The starting design is a nanobody that lies across a helical stretch of its target, a DUF1488 domain-containing protein from Burkholderiales, and reaches the target's N-terminal segment with CDR3.

Target: MSNPPFFHDASGSVRFSVMVGGHPVAASIRRETLLYRFHTSENADPLETFGLHVEEIDAAVLRRLACGSPAPVMLREYDLAVAS

Starting nanobody: QVQLVESGGGLVQPGGSLRLSCAASGSDISKSINGWYRQAPGKQRELVAHIDTYGTTKYADSVKGRFTISRDNAKNTVYLQMNSLKPEDTAVYYCNERSFKGGSYDPLSRFIYNSWGQGTQVTVSS

The two are predicted to dock like this:
């Protein structure tokens, strides 16, 4: 069982998992990446921002895995730029 | 335990209106992200509308100007008003709640928990 998504203060990232073939694959996305992609205020809660966009974020992880990226998948701004 | 119960689906002619309701129990919807999703046969589930914890709404492009998401905090219920319905809107509609809670072993950390309703069928046909 994978843990639900949460904000990890020390890394400044939301940590989460994406299920692939019944197995959780670890991923993360930095607060700054969420802010950049989704144009939120700097006061916005990164976990709430993640929760509003989970479909796009999960899809970005799957694209990275399809291109051969190893887990854990640490998303970058570029990984989200095409999905808008 | 969060439970979500949808109602208000049915058969309607093109151009008609329906209002979907999602009654929540075991949570406070004013402190959650609430949304409506839909899934047509052979397609992936897609976002229709969200309302965030601040009350800010977001809509899929295909429904903007026709659908309105809202909350009644006193009834702990989320609505989707669907106007000018089209055959392309035919789908099972699901309500979703993303709530934020502390974990068992670390109550100071916040986690996102997803809850889904069972779905309600909306069919738009002449």

Numbering runs sequentially along each chain, with no antibody scheme. Binder I33, H50, D52 and T53 gather around target E48, G51 and L52, while binder Y37 and R98 hold target E55. In CDR3, F100 covers target L47 and E48, R110 pairs with target D45, and residues 111 to 113 run alongside target P4, P5 and F6.

Every structure here, and every gain or loss in binding, is computed rather than measured. All replacements are in the binder, and each mutant is compared with the parent sequence, the best design up to that point.

## Mutant 1: T53I+R98Y

T53 in CDR2 hydrogen-bonds to target E48, while R98 in CDR3 forms a salt bridge with target E55 and a hydrogen bond to the backbone of G51. The pair is predicted to diminish binding and is dropped. No reliable pose emerges, but isoleucine lacks a hydroxyl and tyrosine a positive charge, so either may suit these acidic neighbors poorly.

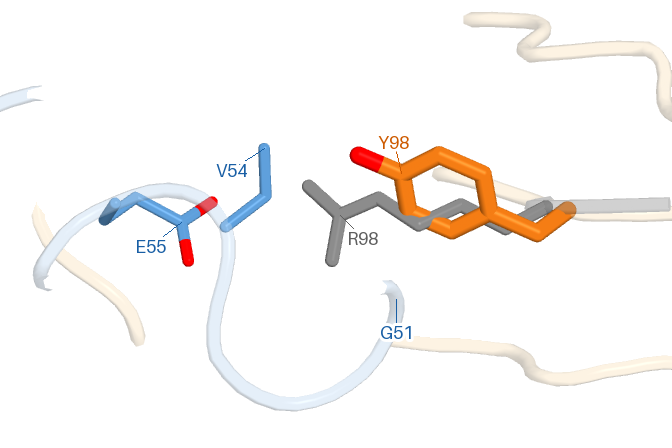
R98Y overlaid on the parent's pose near target G51, V54 and E55, with the old side chain gray, the new one orange and target residues blue. Only one of the repeated predictions is pictured each time, with dashes for its possible hydrogen bonds; the text goes by what most predictions agree on, which may be fewer bonds.

## Mutant 2: D52N+F111R

Binder D52 rests against target L52, and F111 against target P4 and F6. Together the replacements are predicted to diminish binding, so the parent sequence stays. The mutant cannot be placed with confidence; possibly arginine is unwelcome beside the target's N-terminal residues.

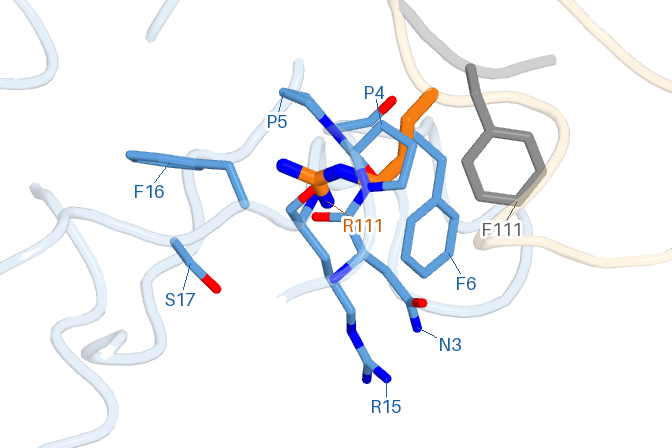
F111R overlaid on the parent's pose, with target residues including P4, F6 and R15.

## Mutant 3: K58Q+F111K+I112L

K58 in CDR2 only grazes target H53, and F111 covers target P4 and F6. I112 makes a backbone hydrogen bond with target P5 and nestles against P5, L47 and F50. This set is predicted to diminish binding and is not kept. Its pose is uncertain. It again puts a positive charge at 111, though the three effects cannot be separated.

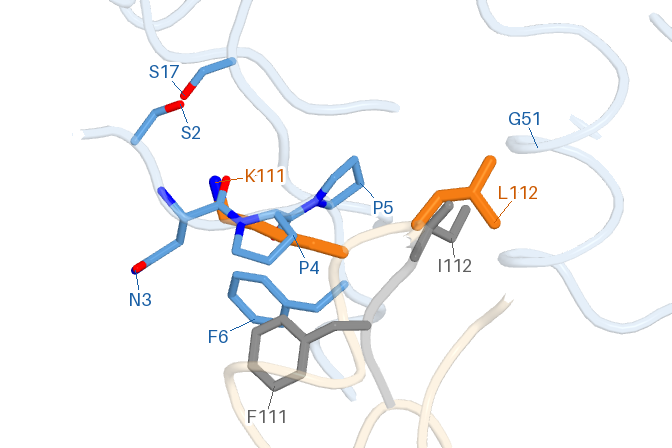
I112L and F111K overlaid on the parent's pose, near target P4, P5, F6 and G51.

## Mutant 4: I33Y+T53Q

I33 in CDR1 lies over target E48, G51 and L52, next to the hydrogen bond from binder T53 to E48. The prediction is diminished binding, and neither replacement is kept. There is no dependable pose, but both side chains grow and may crowd the helix.

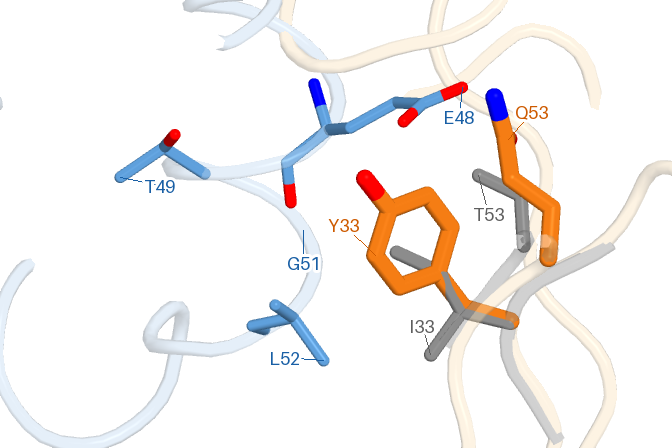
I33Y and T53Q overlaid on the parent's pose, beside target E48, T49, G51 and L52.

## Mutant 5: I112L

Here the isoleucine against target P5, L47 and F50 changes alone. Leucine is predicted to boost binding and enters the parent sequence. It keeps the backbone bond to P5 and packs against L47 and F50, while binder R110 loses touch with L47. With no contact gained, my inference is that branching farther from the backbone fits this hydrophobic patch more comfortably. It also suggests that mutant 3 suffers from its other replacements.

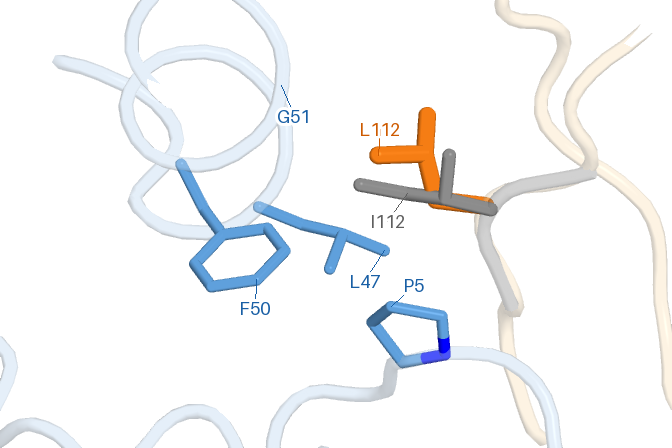
I112L with target P5, L47, F50 and G51.

## Mutant 6: Y54Q+L112Y

Binder Y54 in CDR2 just brushes target E48, whereas L112 sits against target L47 and F50. This combination is predicted to diminish binding sharply and is discarded. No convincing pose is found; I suspect the tyrosine ring is too large for the space leucine fills.

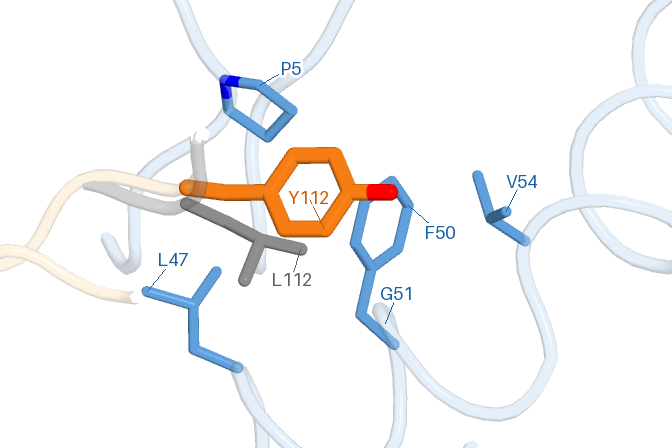
L112Y with target P5, L47, F50, G51 and V54.

## Mutant 7: I33L+D52G+F111I

Binder I33 and D52 both touch target L52, with D52 also near the like charge of target E48, and F111 touches target P4 and F6. The three are predicted to diminish binding, leaving the parent sequence in place. The nanobody adopts a different pose: L33 meets target D45 and E48, G52 skims D45, and I111 has no lasting contact. Losing the packing around target L52 may be what lets it shift.

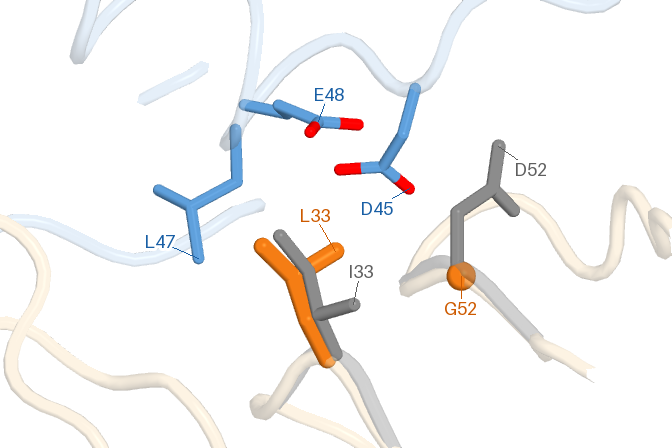
I33L and D52G near target D45, L47 and E48, with the old binder overlaid on the new pose.

## Mutant 8: Y54K+R98K+F111E

Binder Y54 brushes target E48, R98 engages target G51, V54 and E55, and F111 covers target P4 and F6. The trio is predicted to boost binding, and all three carry forward.

K54 still only brushes E48, K98 touches G51 without the salt bridge to E55, and E111 keeps only P4, while binder Y105 now packs against F6. Lysine at 54 may complement the acidic surface, and Y105 may make up for the lost ring, but no replacement can be credited individually.

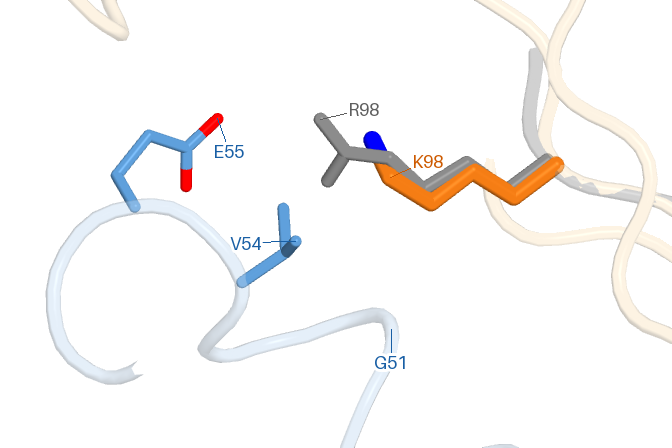
R98K with target G51, V54 and E55.

## Mutant 9: L108S+S109K

In CDR3, L108 has no stable contact with the target and S109 grazes target F7. These replacements are predicted to boost binding and join the parent sequence. Neither new residue holds a contact, so the interface does not explain the gain; an effect on loop shape is possible.

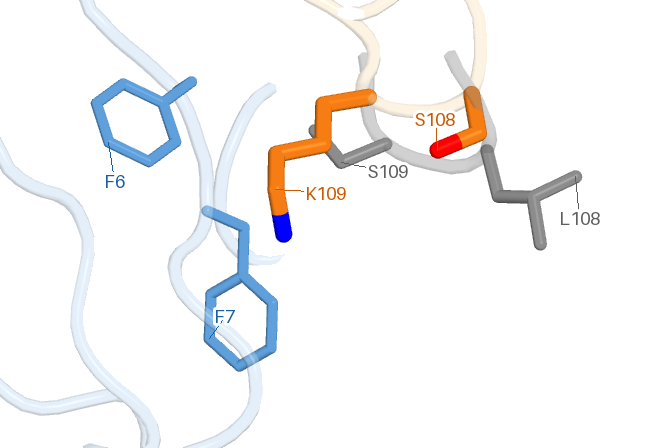
S109K and L108S with target F6 and F7.

## Mutant 10: D52R+K54E+K98R

Binder D52 touches target L52, K54 lies at the edge of target E48, and K98 rests on target G51 and V54. A large drop is predicted: the set diminishes binding in the model and is rejected.

R98 regains its bonds to G51 and E55, R52 still touches L52, and binder L112 picks up target F50. However, E54 puts a negative charge near E48, and binder T53 loses a backbone hydrogen bond to that residue. The disturbance around E48 probably outweighs the restored salt bridge.

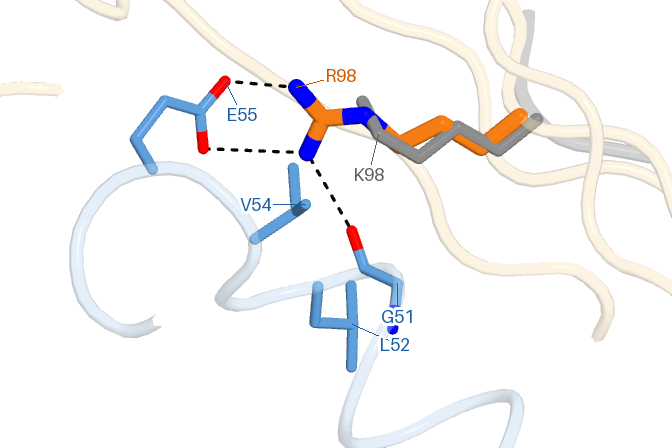
K98R with target G51, L52, V54 and E55.

## Mutant 11: L112I+Y113D

L112 lies against target P5 and L47, and Y113 against target P4. The change is predicted to diminish binding greatly, so both parent residues stay. I112 keeps the backbone bond and touches P5, L47 and F50, but D113 loses hold of the target. Isoleucine is already the less favored choice at 112, and removing the ring from P4 likely adds to the cost.

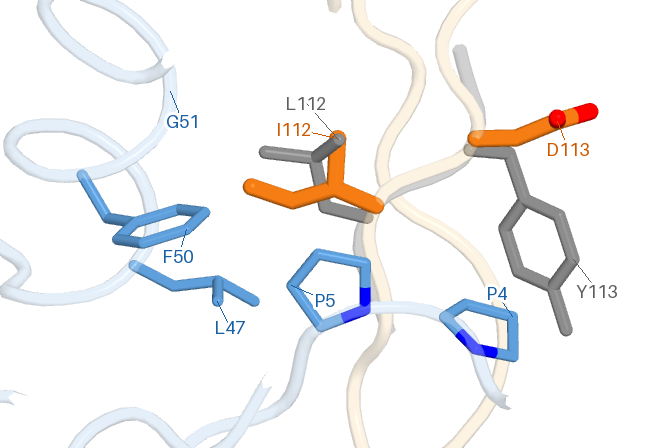
L112I and Y113D with target P4, P5, L47, F50 and G51.

## Mutant 12: L112T+Y113V

The same two residues, covering target P4, P5 and L47, now become smaller and beta-branched. This too is predicted to diminish binding by a wide margin and is set aside. The pose is unresolved, but shorter side chains would plausibly leave the prolines and the hydrophobic patch poorly covered.

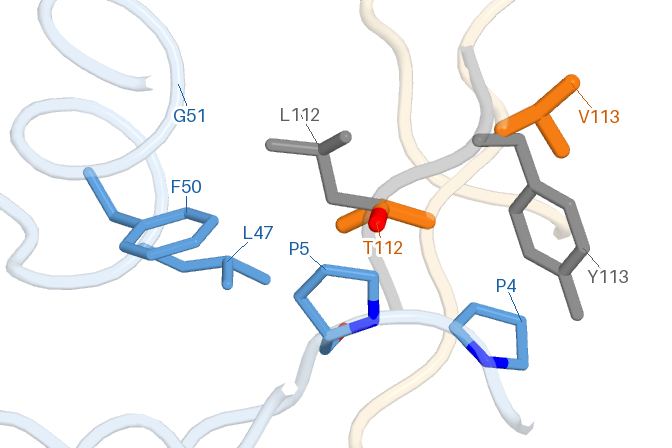
L112T and Y113V overlaid on the parent's pose, near target P4, P5, L47 and F50.

## Mutant 13: F100Y

F100 packs against target L47 and E48, and the replacement adds only a hydroxyl. It is predicted to diminish binding steeply, and phenylalanine stays. Y100 touches the same residues, and binder L112 even gains target F50, so the contacts do not account for the loss. The hydroxyl may be partly buried without a good partner.

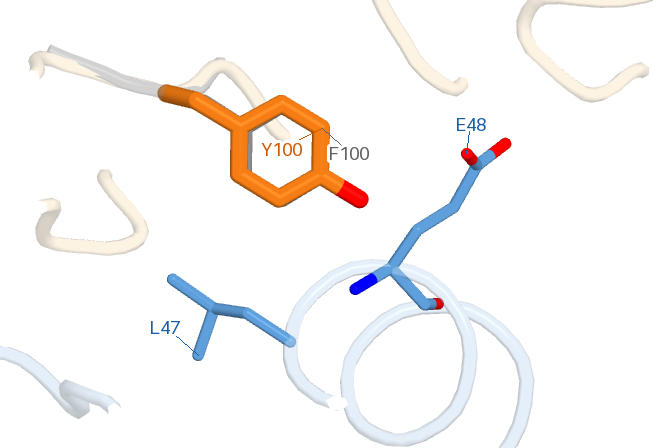
F100Y with target L47 and E48.

## Mutant 14: G103S+N114T

Neither G103 nor N114, both in CDR3, makes a persistent contact with the target. The pair is predicted to boost binding and becomes part of the parent sequence. The new residues also stay clear of the target, though binder L112 gains target F50. That contact appears in less favored mutants too, so a better-organized loop is only a tentative explanation.

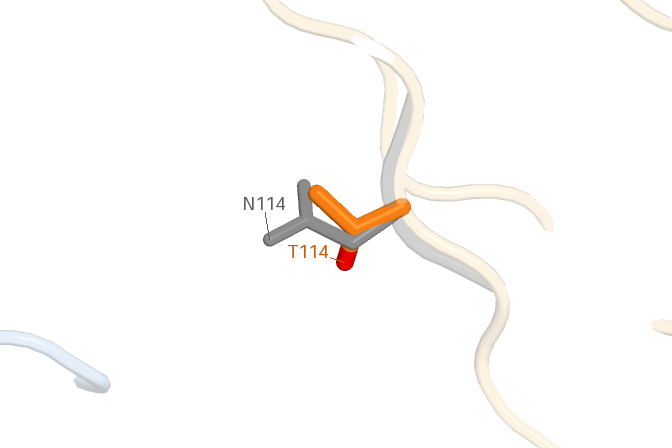
N114T, with no target residue close enough to be drawn.

## Mutant 15: L112W+Y113F

L112 fits against target P5, L47 and F50, with Y113 on target P4. Binding is predicted to diminish markedly, and the mutant goes no further. It has no trustworthy pose. Tryptophan's bulk is the likelier problem, although the missing hydroxyl at 113 is not tested alone.

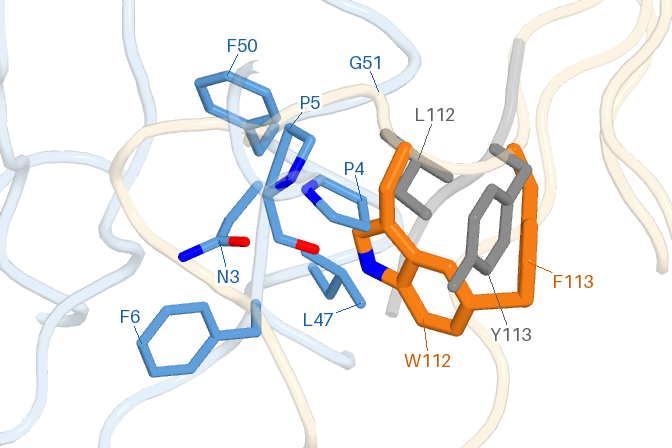
L112W and Y113F overlaid on the parent's pose, near target P4, P5, L47 and F50.

## Mutant 16: R110K+L112N

R110 forms the salt bridge with target D45, and L112 fills the patch by target P5, L47 and F50. These replacements are predicted to diminish binding heavily and are not adopted. The model settles on no firm pose. Lysine preserves the charge, so polar asparagine in a hydrophobic site is my main suspect.

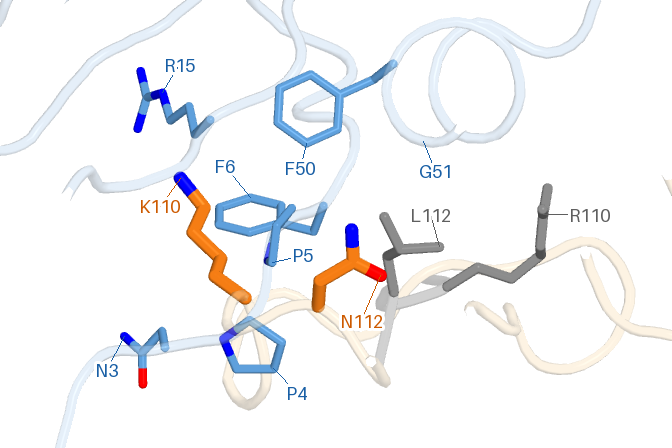
R110K and L112N overlaid on the parent's pose, with target residues including P5, R15 and F50.

## Mutant 17: H50W+T53A+R110M

Binder H50 in CDR2 touches target L52, T53 hydrogen-bonds to target E48, and R110 pairs with target D45. The set is predicted to diminish binding substantially, and the parent sequence stands. Placement is again uncertain. Removing a hydroxyl and a charge from two acidic partners could be responsible, as could the larger ring at 50.

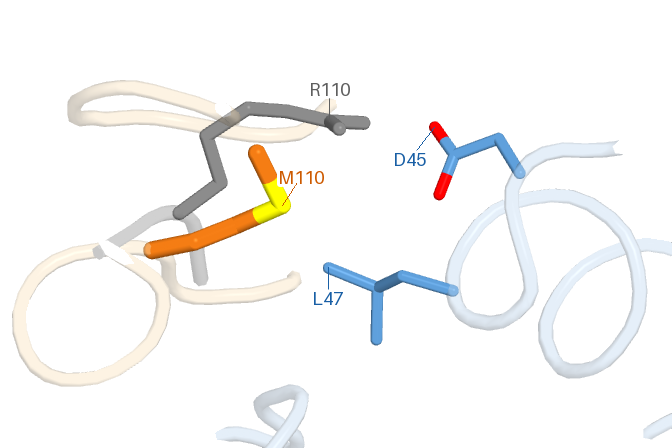
R110M overlaid on the parent's pose, near target D45 and L47.

## Mutant 18: F100Y+R110Y

F100 covers target L47 and E48, close to where R110 meets target D45. The two tyrosines are predicted to diminish binding strongly and are not retained. No pose is well supported. F100Y is costly by itself, so the price of giving up the salt bridge cannot be judged here.

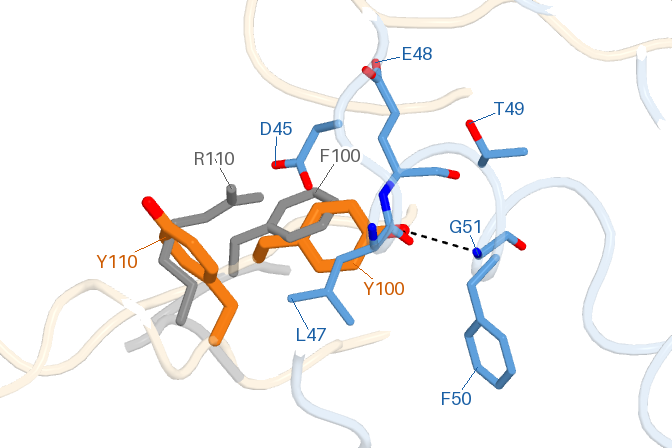
F100Y and R110Y with target residues including D45, L47 and E48.

## What this target wants

The best design is mutant 14, carrying Y54K+R98K+G103S+L108S+S109K+F111E+I112L+N114T. It is predicted to bind far better than the start, with moderate confidence in the modelled interface.

Final nanobody: QVQLVESGGGLVQPGGSLRLSCAASGSDISKSINGWYRQAPGKQRELVAHIDTKGTTKYADSVKGRFTISRDNAKNTVYLQMNSLKPEDTAVYYCNEKSFKGSSYDPSKRELYTSWGQGTQVTVSS

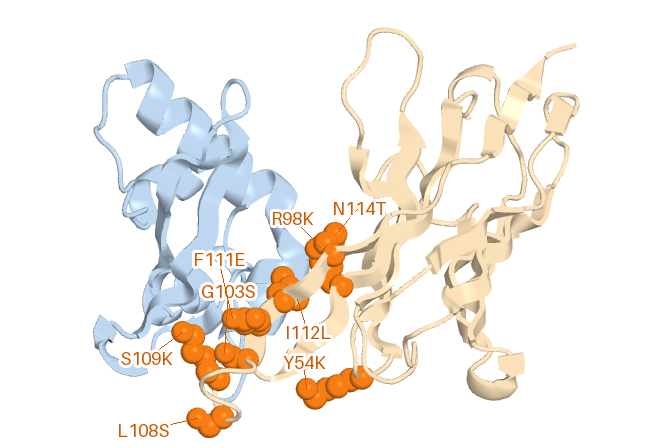
The final complex, with the target pale blue, the binder pale orange and side chains that differ from the start as orange spheres.

The clearest preferences come from single replacements. The predictions favor leucine over isoleucine at binder 112, against target P5, L47 and F50, and phenylalanine over tyrosine at binder 100, against target L47 and E48. Every mutant with an aromatic or polar residue at 112 fares much worse.

The remaining evidence comes from combined replacements. The favored design keeps I33, H50 and D52 around target L52, the T53 hydroxyl for target E48, R110 for target D45 and the Y113 ring on target P4. Y37, never varied, hydrogen-bonds to target E55. Lysines at binder 54 and 98 and glutamate at 111 are favored as a group, so neither the arginine salt bridge to E55 nor a ring at 111 seems essential, and CDR3 positions away from the interface also offer predicted gains.

The predictions argue against extra bulk over the target helix, a new acid at binder 54, a positive charge at 111, and removing the polar partners of target D45 and E48.